# Mutating a minibinder against a bacterial uracil-DNA glycosylase-like domain-containing protein

Target sequence: MFVTHLFEPVFNHESRVLILGTMPSPKSRELGFYYGHPRNRFWPVMADIFKEPYPETTQEKIAFCHRNHVAVWDVLKSCEISGADDNSIKNPVPNDMNEILSQAPIQAVFATGTKASTLYQKYCYPLTGIPIIKLPSTSPANCGTSYEKLREAYLAILNYL

Starting binder: FRYTAEEIKAMTEVEWYRKMLAALRANTDFQAVLSKFQLDEPDIEPETSEELIAAIERWLAEN

This is the structural model for those sequences.
């Protein structure tokens, strides 16, 4: 199955941290925005570490990111997903990280999970020279990582603001 | 059949994981179960039905 990234990157000229997932699923398009699954813990954890109310709407989430100097994007522009017995990513086409890096003073790049980290290291790092810092996935499928452990890990973002 | 965002929001955390566990045990098509719960993203972890079942079982035992 061929998939294409749907969302514009979230950043402005004041962004200092770039947070990358792999790519939204086709069904996440129906969830409206980055980390849009109702049980995804990304926005709750981000609101918690920045000591702000949970952002409800897409516009509130964008304003939250801008206000806190956080950029949000994904590693892949497009790829093919195997429909077989695993979630193998085929023919990945990465996003051009220079679209953000040339326009914002990014001090650190974080991955939300192992696949984003691995794909960035393979396809993006040779071009950017900026190491990626892996954070645990906020997906409800990652039930092995408690909310408290997620929050503790995501505090690392604050070290680069 | 897939749960809507509203239905997912209405579940307690325990109810969510119990429903997912039951679905994983009843259907060997991992991707179909993930789609039912709106988890059909390319970078999902755990990567297999067996891994996710074990993780949910541990979570339920602790909660």
């Amino acid at each position: 199955m061929f998939v294409t990234h749907l969302f514009e990157p979230v950043f402005n000229h004041e962004s200092r941290v770039l947070i990358l997932g792999t790519m939204p699923s086709p069904k996440s398009r129906e969830l409206g925005f980055y980390y849009g699954h109702p049980r995804n813990r990304f926005w709750p954890v981000m609101a918690d570490i920045f000591k702000e109310p949970y952002p409800e709407t897409t516009q509130e989430k964008i304003a939250f990111c801008h206000r806190n100097h956080v950029a949000v994007w994904d590693v892949l522009k497009s790829c093919e997903i195997s429909g077989a017995d695993d979630n193998s990513i085929k023919n990945p086409v990465p996003n051009d990280m220079n679209e953000i890096l040339s326009q914002a003073p990014i001090q650190a790049v974080f991955a939300t999970g192992t696949k984003a980290s691995t794909l960035y290291q393979k396809y993006c790092y040779p071009l950017t020279g900026i190491p990626i810092i892996k954070l645990p996935s906020t997906s409800p499928a990652n039930c092995g990582t408690s909310y408290e452990k997620l929050r503790e890990a995501y505090l690392a973002i604050l070290n680069y603001l | 059949f897939r749960y809507t965002a509203e239905e997912i929001k209405a579940m307690t955390e325990v109810e969510w994981y119990r429903k997912m566990l039951a679905a994983l045990r009843a259907n060997t098509d991992f991707q179909a179960v993930l789609s039912k719960f709106q988890l059909d993203e390319p970078d999902i972890e755990p990567e297999t039905s067996e891994e996710l079942i074990a993780a949910i079982e541990r979570w339920l035992a602790e909660n």

All structures and binding calls here come from prediction, not measurement.

## Met11 to Glu, Glu13 to Gln, Gln38 to Val

This mutant underperformed the starting binder in silico. Loop residue 11 kept its backbone hydrogen bond to target Arg39, while Gln13 in helix 2 and loop residue Val38 remained peripheral. Binder Pro42 lost its packing against target Ile81 and Ile89, a possible cost.

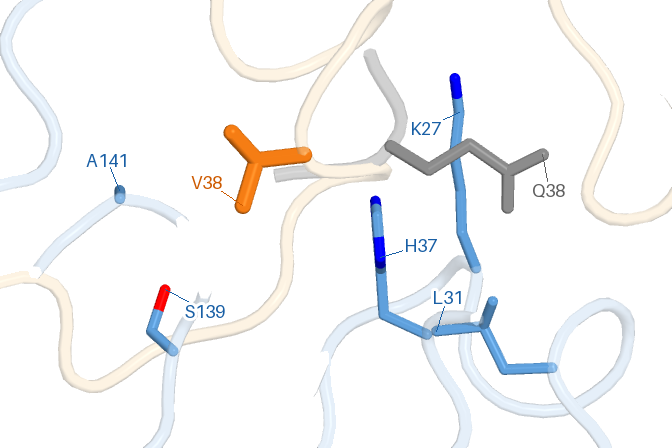
Gln38 to Val near target His37, Ser139 and Ala141, with the old side chain gray, the new orange and target residues blue. Dashes in these pictures mark polar contacts in a single prediction; the description keeps to bonds found in a majority of the models.

## Leu39 to Asn, Glu45 to Gln, Leu52 to Phe

The combination was predicted to be highly deleterious, and no reliable complex emerged. In the long loop between helices 3 and 4, Leu39 had rested against target His37 and Pro140, and Glu45 had hydrogen-bonded to target Thr114. Leu52, in helix 4, had contacted target Ala141. Lost nonpolar surface, lost charge or added bulk could each have been responsible.

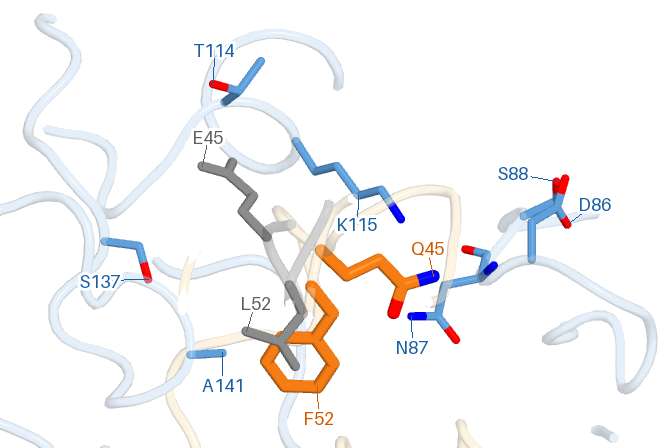
Glu45 to Gln and Leu52 to Phe, overlaid on the earlier pose near target Thr114 and Ala141.

## Lys36 to Gln, Leu39 to Val, Pro42 to Phe

This mutant scored above the starting binder and became the working design. Phe42 packed against target Thr22, Met23 and Ile81, a largely nonpolar patch that plausibly suited an aromatic ring. Val39 preserved leucine's contacts, and position 36 in helix 3 stayed off the interface. Binder Asp43 and Glu45 also reached target Ser137. No mutation could be credited individually.

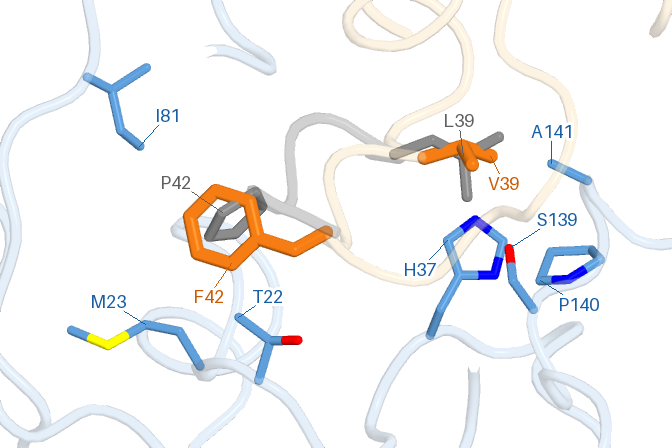
Pro42 to Phe and Leu39 to Val beside target Thr22, Met23, Ile81 and Pro140.

## Lys9 to Leu, Gln31 to Met, Val39 to Ile, Asp40 to Ala

These mutations were predicted to be harmful. Ile39 exchanged target His37 and Pro140 for Ala141, and Ala40 lost target Lys27, perhaps because its complementary charge was gone. Leu9 in helix 1 still met target Pro38, while Met31 in helix 3 moved from target Asp86 to Ala84 and Asn87.

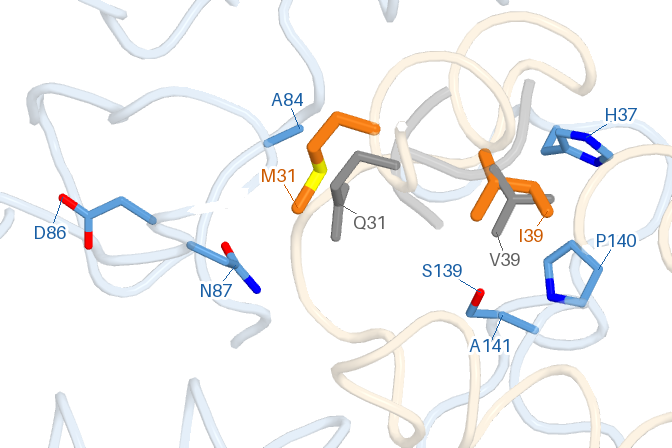
Val39 to Ile and Gln31 to Met near target Asn87, Pro140 and Ala141.

## Glu13 to Gln, Tyr17 to His, Gln31 to Glu, Asp40 to Leu

The mutant scored far below the working design. Tyr17, in helix 2, had hydrogen-bonded to the backbone of target Pro140 and leaned on Cys143. The shorter histidine lost the bond and only grazed the cysteine. Leu40 gave up packing on target Ser25 and Lys27. Glu31's new bond to the target Ala84 backbone evidently did not compensate.

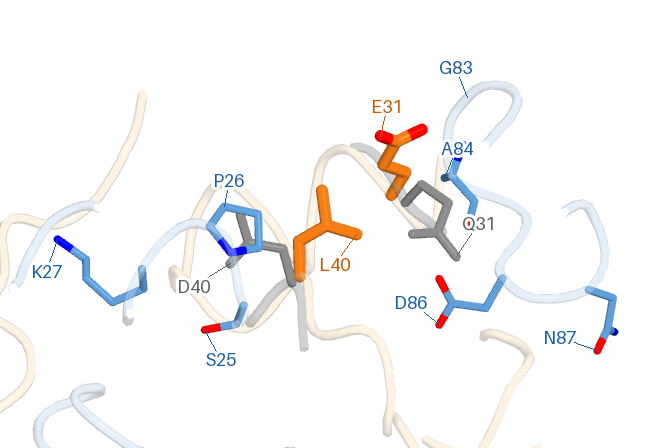
Asp40 to Leu and Gln31 to Glu near target Ser25, Lys27 and Ala84.

## Arg2 to Asn, Ile8 to Val, Met11 to Ser, Leu52 to Ala

This set underperformed badly in silico. Val8 in helix 1 lost isoleucine's hold on target His37, Pro38 and Arg39, and Ala52 no longer reached target Ala141. Trimming these hydrophobic side chains probably loosened the fit. Near the N-terminus, Asn2 removed a like-charge encounter with target Lys27, but also a salt bridge to target Glu30.

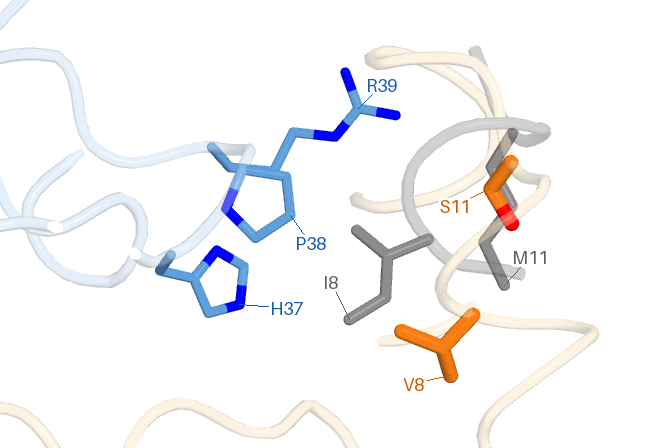
Ile8 to Val and Met11 to Ser beside target His37, Pro38 and Arg39.

## Lys9 to Gln, Tyr17 to Glu, Asp43 to His

The prediction was strongly deleterious. Asp43, in the long loop, had hydrogen-bonded to target Thr22 and the Ala116 backbone, where backbone amides could suit a small carboxylate. Histidine lost these bonds and engaged the target Met23 backbone instead. Glu17 lacked tyrosine's bond to target Pro140, and Gln9 only brushed target Pro38.

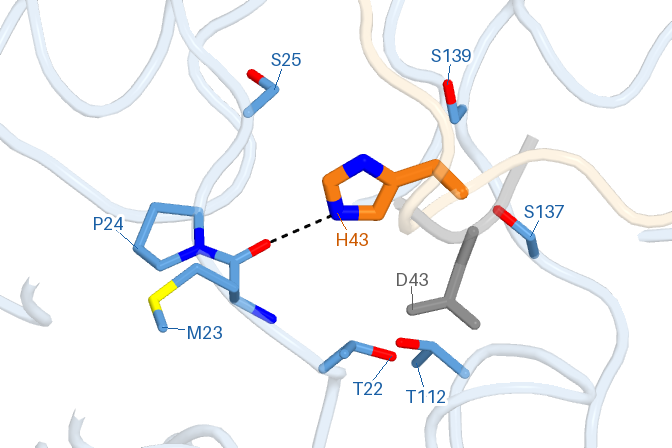
Asp43 to His near target Thr22, Met23 and Ser137.

## Gln31 to Asn, Glu41 to Arg, Glu45 to Met

This mutant scored below the working design. Met45 retained target Asn142 but, lacking a carboxylate, lost the hydrogen bonds to target Thr114 and Ser137. In the same loop, Arg41 left target Ser139 for Ile81 and the Asp86 backbone. Binder Ile44 and Pro46 slipped off target Ala141, suggesting a disturbed loop.

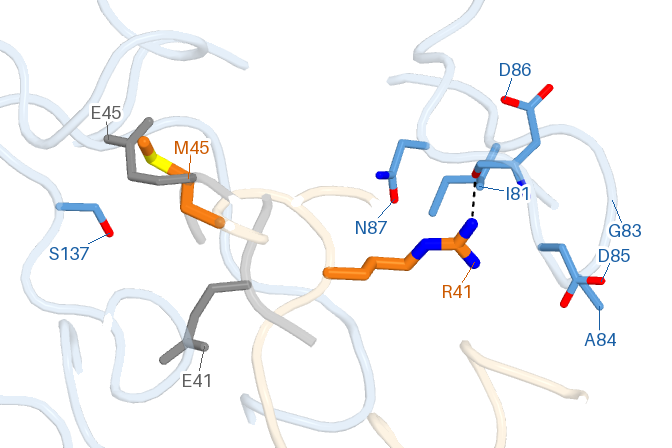
Glu41 to Arg and Glu45 to Met near target Ile81, Asp86 and Ser137.

## Ile8 to Ser, Glu13 to Gln, Gln31 to Lys, Ile44 to Tyr

Together these were predicted to be harmful. Ser8 kept the backbone bond to target Arg39 but lost the packing on His37 and Pro38. Tyr44, in the long loop, merely skimmed target Ala141. The lost nonpolar contact may have outweighed Gln13's new hydrogen bond to target Arg39.

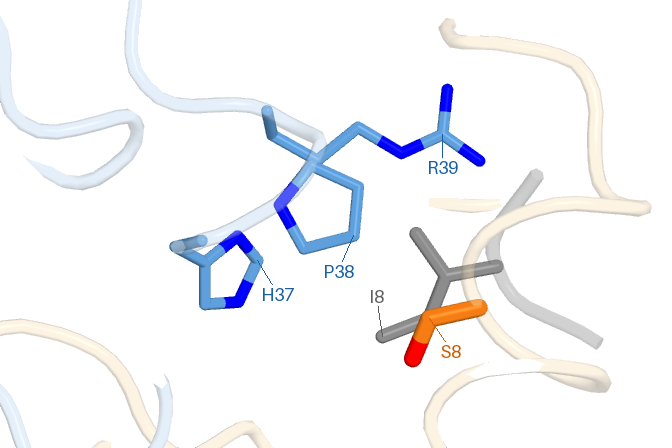
Ile8 to Ser beside target His37, Pro38 and Arg39.

## Gln38 to Leu, Asp43 to Asn, Leu52 to Met

The mutant fell far below the working design in silico and could not be placed confidently. Asparagine preserved Asp43's shape without its charge, hinting that charge mattered near target Thr22. The accompanying mutations, including that of Leu52 against target Ala141, left this uncertain.

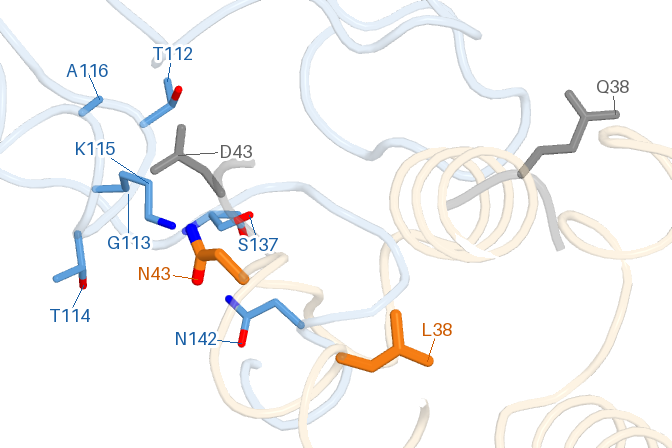
Asp43 to Asn and Gln38 to Leu, overlaid on the earlier pose near target Lys115, Ala116 and Ser137.

## Gln31 to Tyr, Phe42 to Val, Ile44 to Val, Leu52 to Tyr

This combination was predicted to be very harmful, and the binder shifted on the target. Val42 and Tyr52 kept their predecessors' partners, but Val44 left target Ala141 and Tyr31 moved to target Met1 and Lys27. Binder Asp43, though unchanged, lost its bonds to target Thr22 and Ser137, a likely part of the penalty.

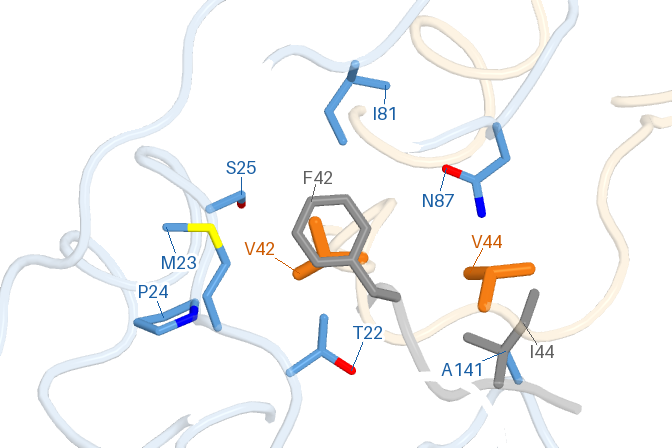
Phe42 to Val and Ile44 to Val near target Met23, Ile81 and Asn87.

## Ile8 to Leu, Asp43 to Glu, Glu45 to Lys

The mutant underperformed by a wide margin in silico. Glu43 kept the charge, yet lost target Thr22 and Ala116 and approached the like-charged target Asp74, suggesting that length mattered too. Lys45 lost glutamate's hydrogen bonds and only grazed target Thr114. Leu8 preserved the packing but not the backbone bond to target Arg39.

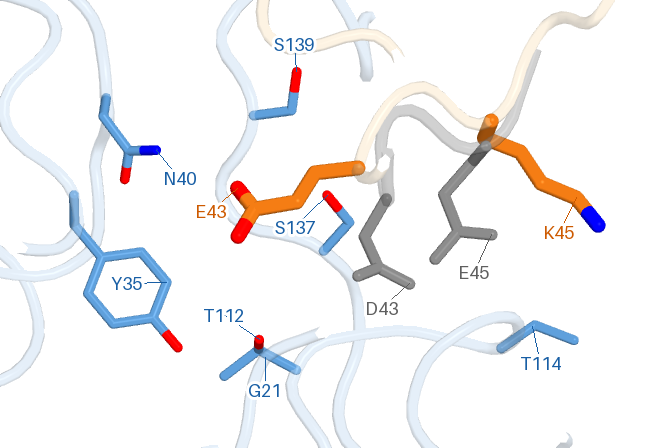
Asp43 to Glu and Glu45 to Lys near target Thr114, Ser137 and Ser139.

## Ile8 to Trp, Trp16 to Tyr, Tyr17 to Trp, Glu45 to Ile

These mutations were predicted to be severely deleterious, leaving no dependable pose. Trp16, in helix 2, had lain against target Arg39 and Pro140. Swapping the aromatics may have spoiled that fit, while Trp17 and Ile45 lacked the hydroxyl and carboxylate that had bonded to the target.

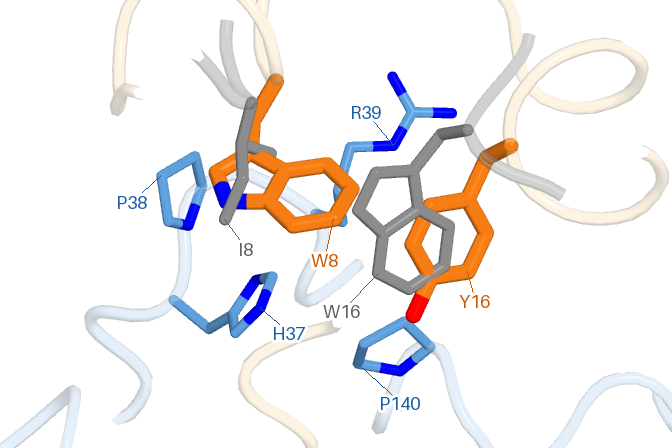
Ile8 to Trp and Trp16 to Tyr near target Pro38, Arg39 and Pro140.

## Ile8 to Trp, Asp40 to His, Asp43 to Ile, Ala55 to Leu

This mutant scored far below the working design, with an altered pose. Trp8 maintained isoleucine's contacts, and Leu55 in helix 4 stayed marginal. Nonpolar Ile43 abandoned aspartate's hydrogen-bond network for target Asn87, the likeliest cause, although His40 also lost packing on target Ser25 and Lys27.

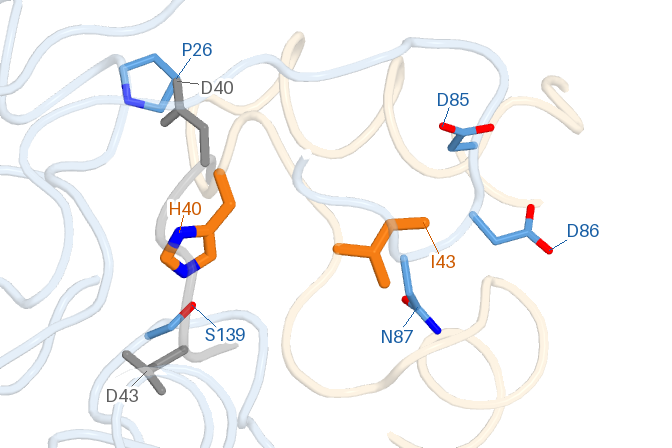
Asp43 to Ile and Asp40 to His near target Pro26 and Asn87, with the old binder overlaid on the new pose.

## Glu13 to Asp, Phe37 to Tyr, Gln38 to Gly, Glu41 to Asp

The set was predicted to be beneficial and became the working design. Asp13 formed a salt bridge with target Arg39, which glutamate had only brushed. Tyr37, in helix 3, kept the backbone bond to target His37, Gly38 remained peripheral, and Asp41 traded a bond to target Ser139 for packing on Ser25. Binder Tyr3, Ala5 and Thr12 gained contacts with target Lys27, Leu31 and Arg39, respectively. Closer seating of the N-terminal region may have explained the gain, though no mutation was tested alone.

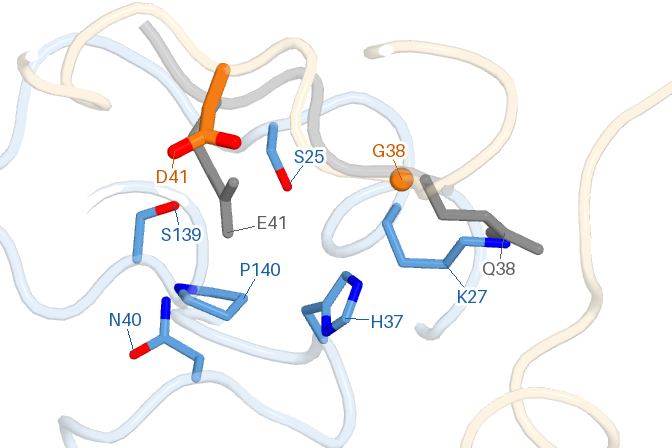
Glu41 to Asp and Gln38 to Gly near target Ser25, Lys27 and His37.

## Lys9 to Leu, Tyr17 to Phe, Ile44 to Leu

This mutant scored below the new working design. Phe17 still packed on target Cys143 but had no hydroxyl for the Pro140 backbone. Leu44 loosened against target Ala141, while Leu9 kept target Pro38. Either loss could have contributed.

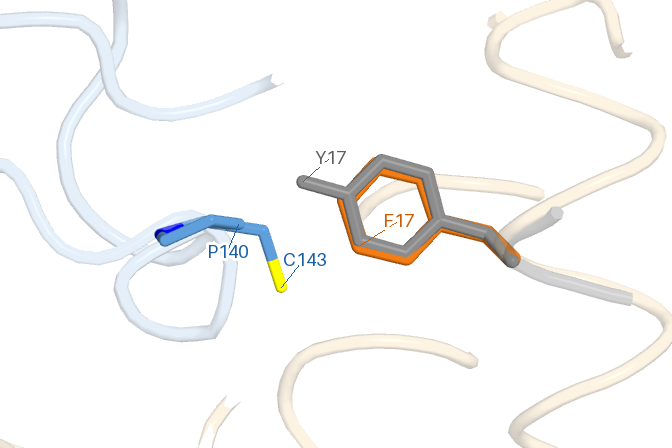
Tyr17 to Phe beside target Pro140 and Cys143.

## Tyr17 to Phe, Val33 to Ile, Trp59 to Tyr

The outcome was predicted to be harmful. Tyr59 in helix 4 retained target Cys143, and Ile33 in helix 3 made no lasting target contact. Phe17 again lost the bond to target Pro140, strengthening the case for the hydroxyl, although binder Asp40 also drew near the like-charged target Asp86.

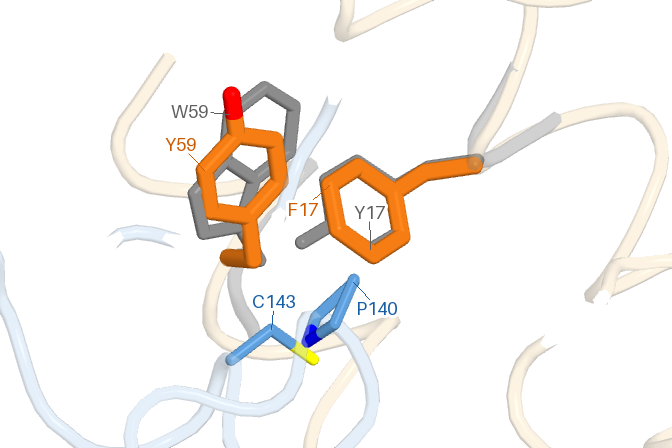
Tyr17 to Phe and Trp59 to Tyr beside target Pro140 and Cys143.

## Leu34 to Lys, Ile56 to Leu, Trp59 to Tyr

This mutant underperformed in silico. In helix 4, Leu56 gained packing on target Cys143 as Tyr59 receded. Position 34, in helix 3, stayed off the interface, so lysine may have acted through the fold. Binder Asp43 lost its bond to target Ser137, and Glu45 lost target Asn142.

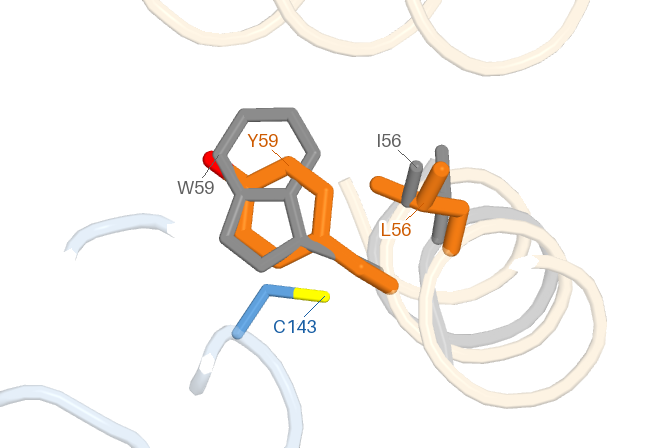
Trp59 to Tyr and Ile56 to Leu beside target Cys143.

## Ile8 to Gln, Gln31 to Tyr, Glu45 to Asp, Pro46 to Phe

The combination was predicted to be strongly deleterious. Gln8 replaced nonpolar packing with a hydrogen bond to target His37, and Tyr31 reached target Ile81. The shorter Asp45 held target Thr114 but lost Ser137 and Asn142, while Phe46 hardly met target Ala141. Without its neighboring proline, the loop may have relaxed: binder Asp43 lost its bonds to the target Lys115 and Ala116 backbone.

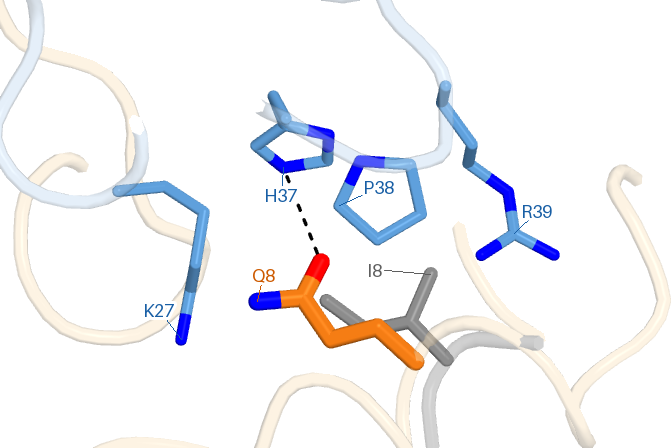
Ile8 to Gln near target His37, Pro38 and Arg39.

## The resulting design

The best design carried Glu13 to Asp, Lys36 to Gln, Phe37 to Tyr, Gln38 to Gly, Leu39 to Val, Glu41 to Asp and Pro42 to Phe. It outperformed the starting binder in silico, with a confidently modelled interface.

Final binder: FRYTAEEIKAMTDVEWYRKMLAALRANTDFQAVLSQYGVDDFDIEPETSEELIAAIERWLAEN

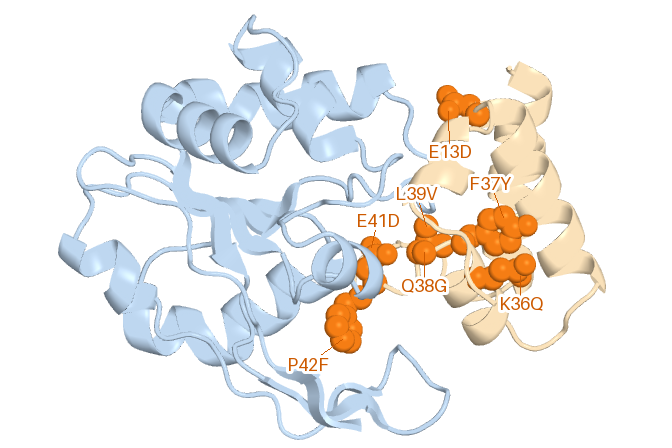
The final complex, with the target pale blue, the binder pale orange and side chains that differ from the start as orange spheres.

## What the predictions favor

Because mutations always came in groups, these preferences are inferences. The predictions favor a short carboxylate at binder position 43, bonded to target Thr22 and the Lys115 and Ala116 backbone. Every mutant replacing it scored far lower. Position 45 appears to need glutamate's charge and reach for target Thr114, Ser137 and Asn142. Beside them, Phe42 covers the patch around target Met23 and Ile81.

Around target His37, Pro38 and Arg39, the favored binder residues are hydrophobic Ile8, aromatic Trp16 and acidic Asp13. Target Pro140, Ala141 and Cys143 favor nonpolar cover from binder Val39, Ile44, Pro46, Leu52 and Trp59, with Tyr17 adding a hydrogen bond.

The predictions argue against neutralizing or resizing Asp43 or Glu45, removing Tyr17's hydroxyl, and replacing Ile8, Ile44 or Leu52, even with similar side chains.